# Mutating a minibinder against the sulfur reduction protein DsrE

The target, DsrE from Cytophagales: MKFLLPFLLVASLSAFSQRQFPEIDSFGGVFPIPEAEQLVDPNKKYKVVFDITSAPKNQTTEMNPGFESVARFINLHGLAGVKKENLEIAVVIHFQATPTVLSDESFLTEYKEKNPNTEVINKLAENGVKFYVCGQSLRMRKLVDYKRNSNISVAHGAILALSHFQSLGYSLMTLH

The starting binder, 68 residues long: QMTKDQVEQLAEELFPEPGTEAAKQYALDLYKKHGRMTASDLRQVQQFAEKHGIKYNEDIFEDALMNL

Predicted structure:
Amino acid sequence: MKFLLPFLLVASLSAFSQRQFPEIDSFGGVFPIPEAEQLVDPNKKYKVVFDITSAPKNQTTEMNPGFESVARFINLHGLAGVKKENLEIAVVIHFQATPTVLSDESFLTEYKEKNPNTEVINKLAENGVKFYVCGQSLRMRKLVDYKRNSNISVAHGAILALSHFQSLGYSLMTLH
Amino acid sequence: QMTKDQVEQLAEELFPEPGTEAAKQYALDLYKKHGRMTASDLRQVQQFAEKHGIKYNEDIFEDALMNL
């Protein structure tokens, strides 16, 4: 009896202090913050479009941190009590981030590596995130003829996609 | 606005050939001087390269302009 009580208390405290993944597993882990002010209405609908243009220095082997930020944003809303159906996310990819949209097969052909972004993109898409790539950037970077990740749609241009989502009430977030 | 890391990467993408260090440095110096990379700044980089006979990737230049 006495030995079980200390164990249960330690387990409970550890669970509350651990990194959590409320909505997106494996990416964008978050910690509960007991003293945090509630800055969202859990029953309100939130619409966000992310603008991702940058690449990490080792972009052929390193996941783009923009995708982990999207995952973290979703997990923070889950942590704050926003229901999954009330969070609508779009992601627009262009400029230096454009290579992230290639299939593993095409990425291996072009860069001799499996695409380090495939897992996070697919997991985000499975959780309702809509992905768009700038067709102009694909053309300028000579990537139009490569096989693209099937979860990513092509827009005529990134600014067209961004203006489209903003016209639908999406807030714009720029990630670097 | 491009970040410092984006401007550094853009300089490498624009000038992939050996012997283009002056044009890369010109782009970085403009960014440092102005604290940002505007379309006007990017065109100044192009003009510098053309005046000095330095080749640059025209498709990457256009992609960068579309981002500005």
């Amino acid at each position: 009896m006495k030995f079980l009580l200390p164990f249960l208390l330690v387990a409970s405290l550890s669970a509350f202090s651990q990194r959590q993944f409320p909505e997106i597993d494996s990416f964008g882990g978050v910690f509960p913050i007991p003293e945090a002010e509630q800055l969202v209405d859990p029953n309100k609908k939130y619409k966000v479009v992310f603008d991702i243009t940058s690449a990490p220095k080792n972009q052929t082997t390193e996941m783009n941190p923009g995708f982990e930020s999207v995952a973290r944003f979703i997990n923070l809303h889950g942590l704050a009590g926003v229901k999954k159906e009330n969070l609508e996310i779009a992601v627009v990819i262009h400029f230096q981030a454009t290579p992230t949209v290639l299939s593993d097969e095409s990425f291996l052909t072009e860069y001799k590596e499996k695409n380090p972004n495939t897992e996070v993109i697919n997991k985000l898409a499975e959780n309702g995130v809509k992905f768009y790539v700038c067709g102009q950037s694909l053309r300028m970077r000579k990537l139009v003829d490569y096989k693209r990740n099937s979860n990513i749609s092509v827009a005529h241009g990134a600014i067209l996609a961004l203006s489209h989502f903003q016209s639908l009430g999406y807030s714009l977030m720029t990630l670097h | 606005q491009m970040t410092k890391d984006q401007v550094e990467q853009l300089a490498e993408e624009l000038f992939p050939e050996p012997g283009t260090e002056a044009a890369k440095q010109y782009a970085l110096d403009l960014y440092k001087k102005h604290g940002r990379m505007t379309a006007s700044d990017l065109r100044q980089v192009q003009q510098f390269a053309e005046k000095h006979g330095i080749k640059y990737n025209e498709d990457i230049f256009e992609d960068a302009l579309m981002n500005l």

The site on the target combines loop residues, including Thr53, Ser54, Phe95, Gln96 and His176, with a helical stretch bearing Gln136, Ser137, Met140 and Arg141. The binder meets it with its N-terminal loop, helix 1 and helix 4. Each round mutates the best design so far, the incumbent. All structures and binding effects here are computed, and none is an experimental finding.

## Round 1: M2I

Met2, in the binder's N-terminal loop, rests against target Phe95. With M2I, the binder is predicted to bind more weakly than the starting design. Ile2 still touches Phe95, and binder Asn67 gains a hydrogen bond to target His94, so the contacts don't explain the loss. Perhaps flexible methionine fits the ring better than a β-branched side chain.

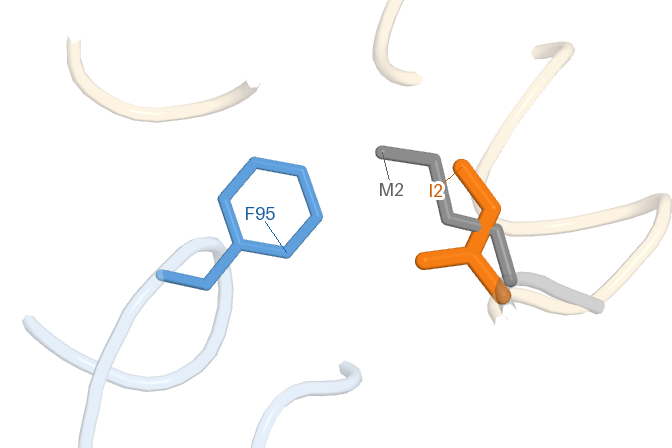
M2I beside target Phe95, with the old side chain gray, the new one orange and the target's residues blue. Here and below, any dashes link polar atoms that lie close in one sampled model; a bond that most other predictions lack is treated as absent in the text.

## Round 2: E13D

Glu13, on binder helix 1, hydrogen-bonds to target Gln96 and forms a salt bridge with Arg141. E13D lowers predicted affinity. Asp13 loses both interactions and only grazes Arg141. The charge is the same, but a side chain one methylene shorter apparently cannot deliver it.

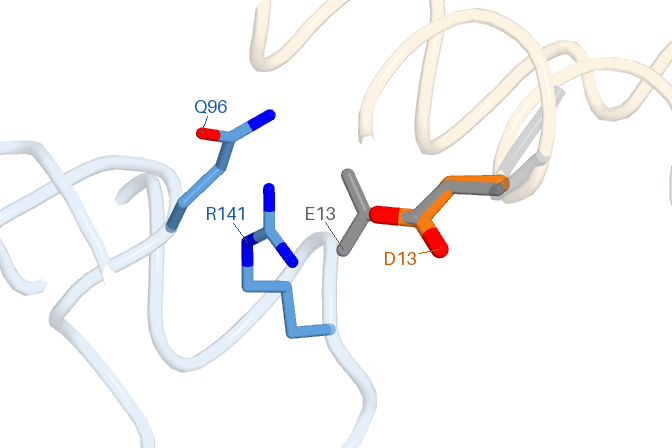
E13D with target Gln96 and Arg141.

## Round 3: Q9L

Gln9, also on helix 1, lies against target Gln96 without hydrogen-bonding to it. Once Q9L is introduced, the design becomes a tighter binder in the model. Leu9 keeps the same partner, and probably covers it without the cost of desolvating an unpaired amide. Leucine also favors a helix. This variant becomes the incumbent.

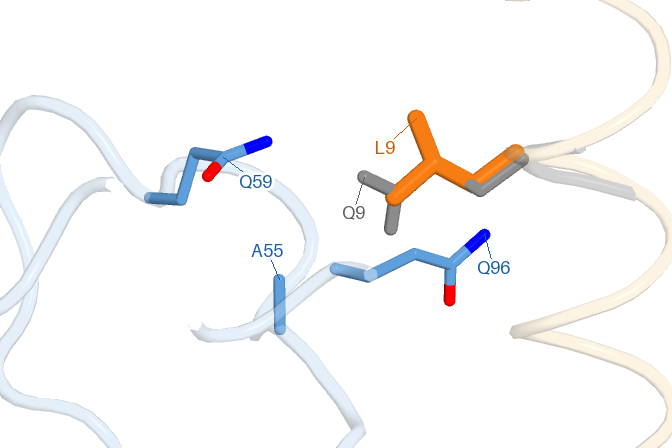
Q9L with target Ala55, Gln59 and Gln96.

## Round 4: D59G and N67L

Both mutations fall on binder helix 4. In the incumbent, Asp59 touches target Met140 and pairs with Lys142, while Asn67 lies against Phe95. The double mutant is predicted to be the better binder, and both changes are carried forward.

Gly59 gives up the salt bridge and scarcely reaches Met140, which binder Asp63 also stops touching. Leu67 stays on Phe95. A hydrocarbon against an aromatic ring is a plausible source of the gain, but the pair doesn't separate the two contributions.

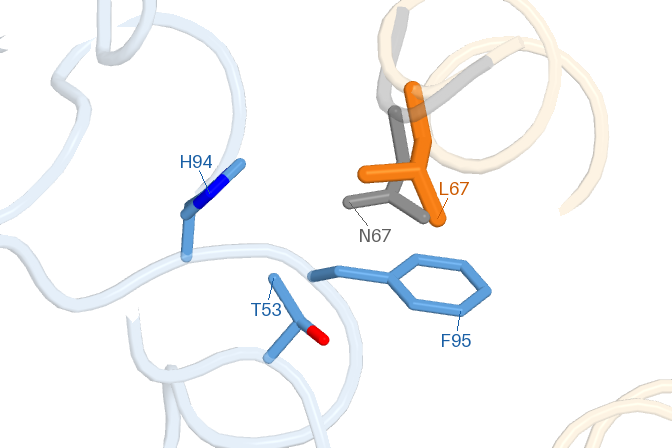
N67L with target Thr53, His94 and Phe95.

## Round 5: L9Q and G59D

These mutations restore two starting residues, replacing Leu9, which covers target Gln96, and Gly59, at the fringe of Met140. According to the prediction, this variant binds worse than the incumbent. Gln9 still meets Gln96, Asp59 recovers Met140 and the Lys142 salt bridge, and Asp63 regains Met140. More contacts need not help, then. The result agrees with round 3, though it doesn't isolate position 59.

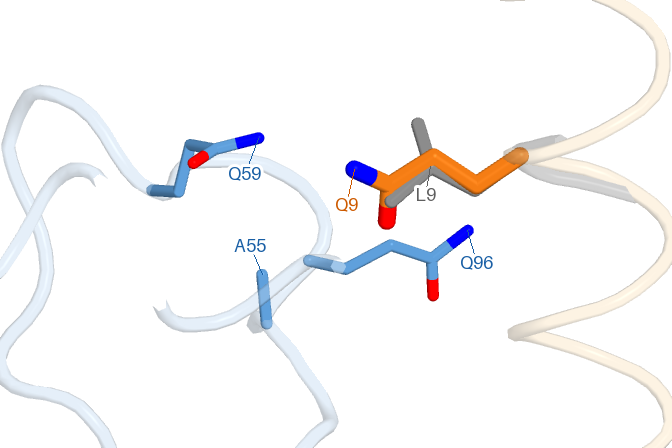
L9Q with target Ala55, Gln59 and Gln96.

## Round 6: L67Y

Leu67, near the binder's C-terminus, sits against target Phe95. When L67Y is introduced, predicted binding is essentially unchanged, and leucine stays. Tyr67 reaches Thr53 and His94 as well as Phe95, while binder Asp63 and Met66 pick up Met140. There seems to be room for a ring here, but no net reward for it.

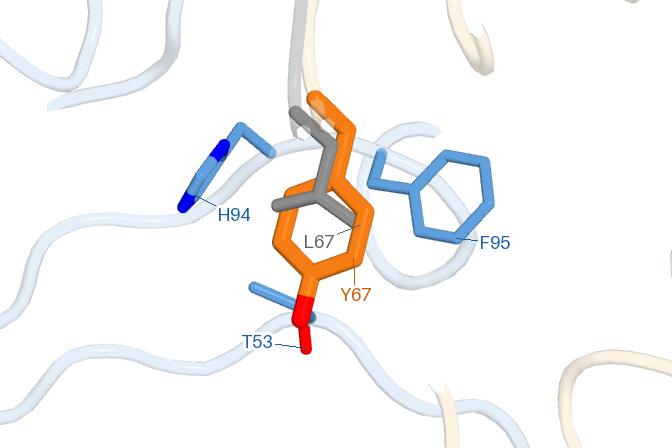
L67Y with target Thr53, His94 and Phe95.

## Round 7: M66S

Met66, on binder helix 4, leans on target Gln136. The M66S variant is predicted to bind far more weakly than the incumbent. Ser66 loses Gln136 and only brushes Ile159. Most likely the long, nonpolar methionine fills a space beside the target's helix that serine leaves open.

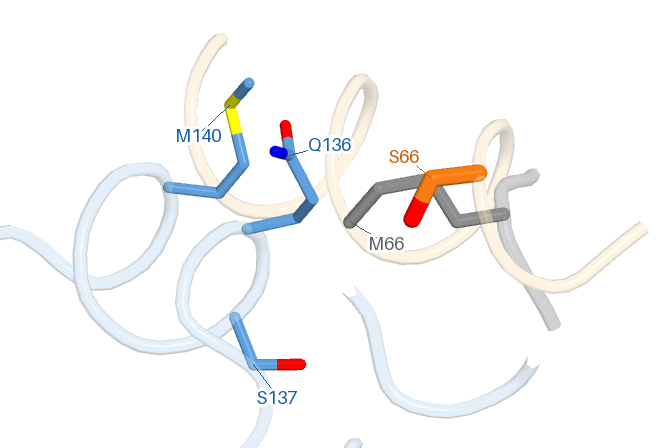
M66S with target Gln136, Ser137 and Met140.

## Round 8: Q6T

Gln6, on binder helix 1, hydrogen-bonds to the side chain and backbone of target Thr53 and lies against Ser54 and Gln96, with a backbone hydrogen bond to the latter. Q6T sharply lowers predicted affinity. The variant cannot be placed reliably on the target, so its contacts are unknown. Threonine is presumably too short to reproduce this network.

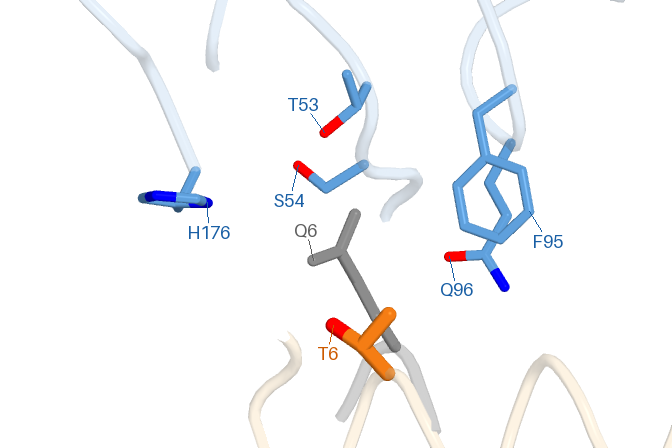
Q6T laid onto the earlier design's pose, with target Thr53, Ser54, Phe95, Gln96 and His176.

## Round 9: A64Q and M66Y

On binder helix 4, Ala64 sits against target Phe95 and Met66 against Gln136. With A64Q and M66Y, the design is expected to become a much weaker binder, and no trustworthy binding geometry emerges. Glutamine may crowd Phe95, or the rigid tyrosine may not fit where methionine did. Either could be responsible.

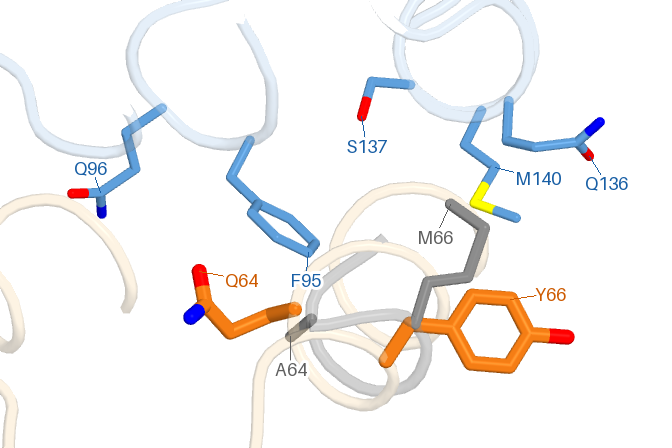
A64Q and M66Y with target Phe95, Gln96, Gln136, Ser137 and Met140.

## Round 10: D63L and M66E

Binder Asp63 touches target Phe95, hydrogen-bonds to Ser137 and forms a salt bridge with Arg141, while Met66 contacts Gln136. D63L with M66E is predicted to make a far poorer binder, whose position on the target is uncertain. Leucine can make neither of aspartate's polar interactions, and glutamate puts a charge where a nonpolar chain was. Both may contribute.

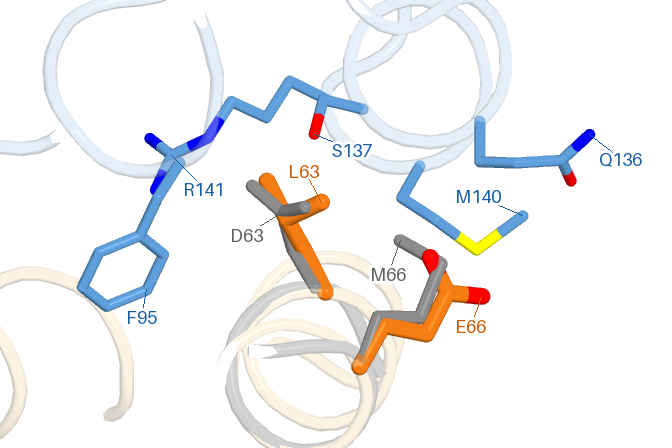
D63L and M66E laid onto the earlier design's pose, with target Phe95, Gln136, Ser137, Met140 and Arg141.

## Round 11: Q6E and A64L

Binder Gln6 hydrogen-bonds to target Thr53 and Gln96, and Ala64 lies against Phe95. According to the prediction, the Q6E, A64L variant binds far worse than the incumbent, and it has no dependable docked structure. Glutamate keeps glutamine's shape but loses its side-chain donor, while leucine adds bulk beside Phe95. This round cannot apportion the loss.

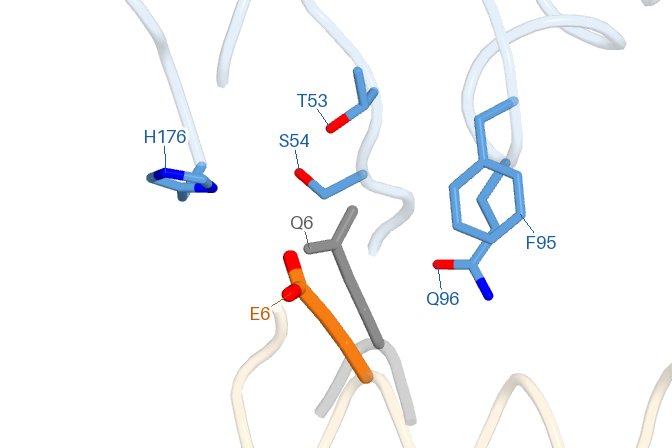
Q6E laid onto the earlier design's pose, with target Thr53, Ser54, Phe95, Gln96 and His176.

## Round 12: Q1A

Gln1, the binder's first residue, makes only glancing contact with target His176. Q1A leaves predicted binding about where it was, and the incumbent stands. Ala1 is just as peripheral, which suggests that this side chain contributes little.

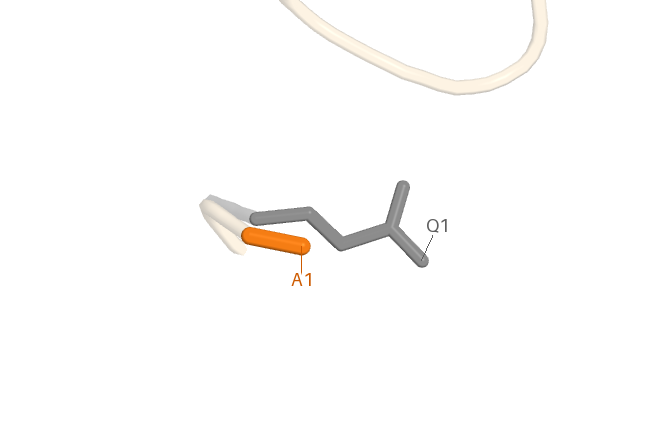
Q1A, with no target residue near enough to be drawn.

## Round 13: Q6F and I60M

Binder Gln6 bonds into the target loops at Thr53 and Gln96, and Ile60, on helix 4, lies along Arg141. With Q6F and I60M, the binder is predicted to bind much more weakly, and the model finds no convincing placement. Phenylalanine is bulky and cannot make glutamine's side-chain hydrogen bonds. That makes it the likelier cause, although I60M is never tested alone.

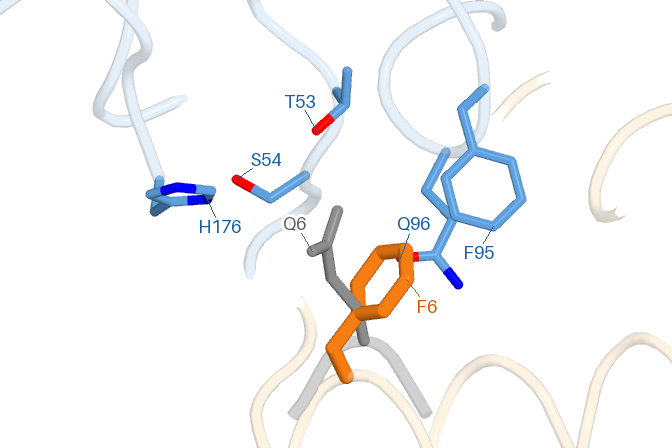
Q6F laid onto the earlier design's pose, with target Thr53, Ser54, Phe95, Gln96 and His176.

## Round 14: E13A

Binder Glu13 links target Gln96 and Arg141 through its carboxylate. E13A greatly lowers predicted affinity and leaves the binding mode unresolved. Aspartate cost less in round 2, so both charge and reach probably matter: aspartate keeps the charge, and alanine has neither.

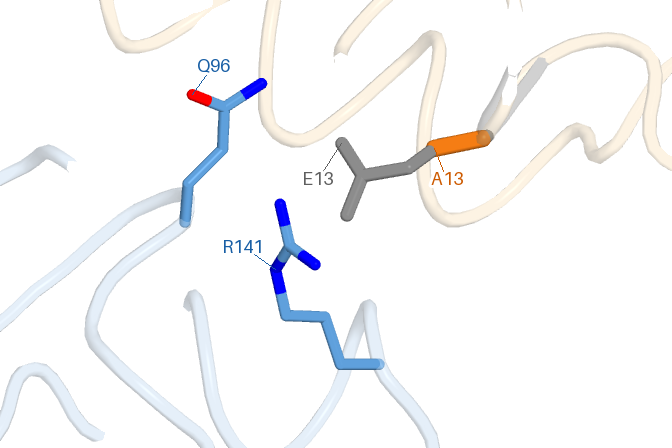
E13A laid onto the earlier design's pose, with target Gln96 and Arg141.

## Round 15: Q6E and L9N

On binder helix 1, Gln6 hydrogen-bonds to target Thr53 and Gln96, and Leu9 covers Gln96. Once Q6E and L9N are introduced, the design becomes a weaker binder in the model.

Glu6 hydrogen-bonds to Thr53, Ser54 and Gln96 and touches Phe95, but loses the bond to the Thr53 backbone. Asn9 leaves Gln96 to bond with the backbone of Ala55, and binder Glu13 loses its hydrogen bond to Gln96. The new bonds apparently don't repay these losses. Since Glu6 can dock here, A64L becomes the stronger suspect for the larger loss in round 11.

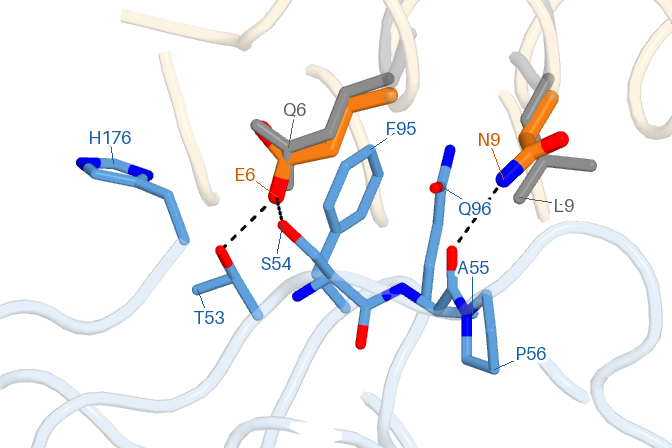
Q6E and L9N with target Thr53, Ser54, Ala55, Pro56, Phe95, Gln96 and His176.

## Round 16: M2Y

Binder Met2 rests on target Phe95. M2Y is predicted to give a far poorer binder than the incumbent. Tyr2 still meets Phe95, and binder Met66 gains Met140, so the contacts offer no explanation. Taken with M2I, this suggests a preference for a slender, flexible chain.

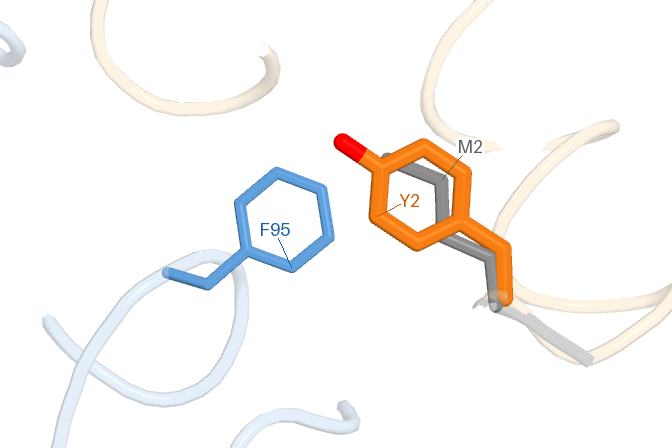
M2Y beside target Phe95.

## What DsrE wants from a binder

The best design comes from round 4 and carries Q9L, D59G and N67L: QMTKDQVELLAEELFPEPGTEAAKQYALDLYKKHGRMTASDLRQVQQFAEKHGIKYNEGIFEDALMLL

It is predicted to bind better than the starting design, and its interface is modelled with confidence.

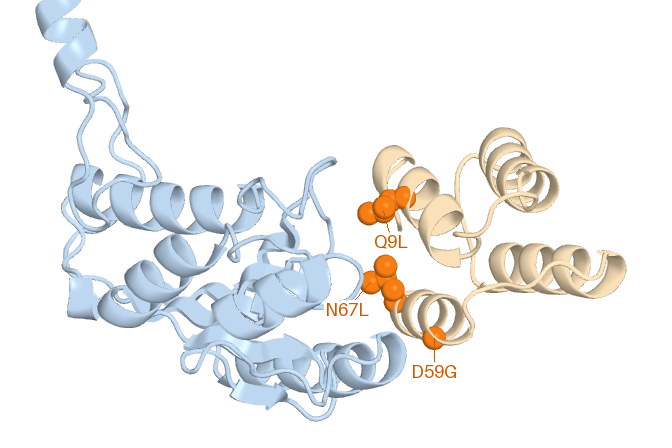
The whole final complex, with the target pale blue, the binder pale orange and the side chains that differ from the start as orange spheres.

The predictions favor a nonpolar cluster around target Phe95, formed by binder Met2, Leu10, Ala64 and Leu67. Position 2 does best with methionine, while position 67 takes leucine or tyrosine about equally well. Position 64 is probably best kept small, though it is only enlarged alongside other mutations, and Leu10 is untested. Nearby, the predictions favor leucine at 9 against target Gln96 and methionine at 66 against Gln136.

Around this cluster they favor polar side chains of the right length: binder Gln6 for target Thr53, Glu13 for Gln96 and Arg141, and, on less direct evidence, Asp63 for Ser137 and Arg141. The salt bridge from position 59 to target Lys142 appears dispensable, as does the side chain at position 1.

They argue against shortening Gln6, Glu13 or Met66, placing a branched or aromatic residue at position 2, and treating added contacts as a gain in themselves.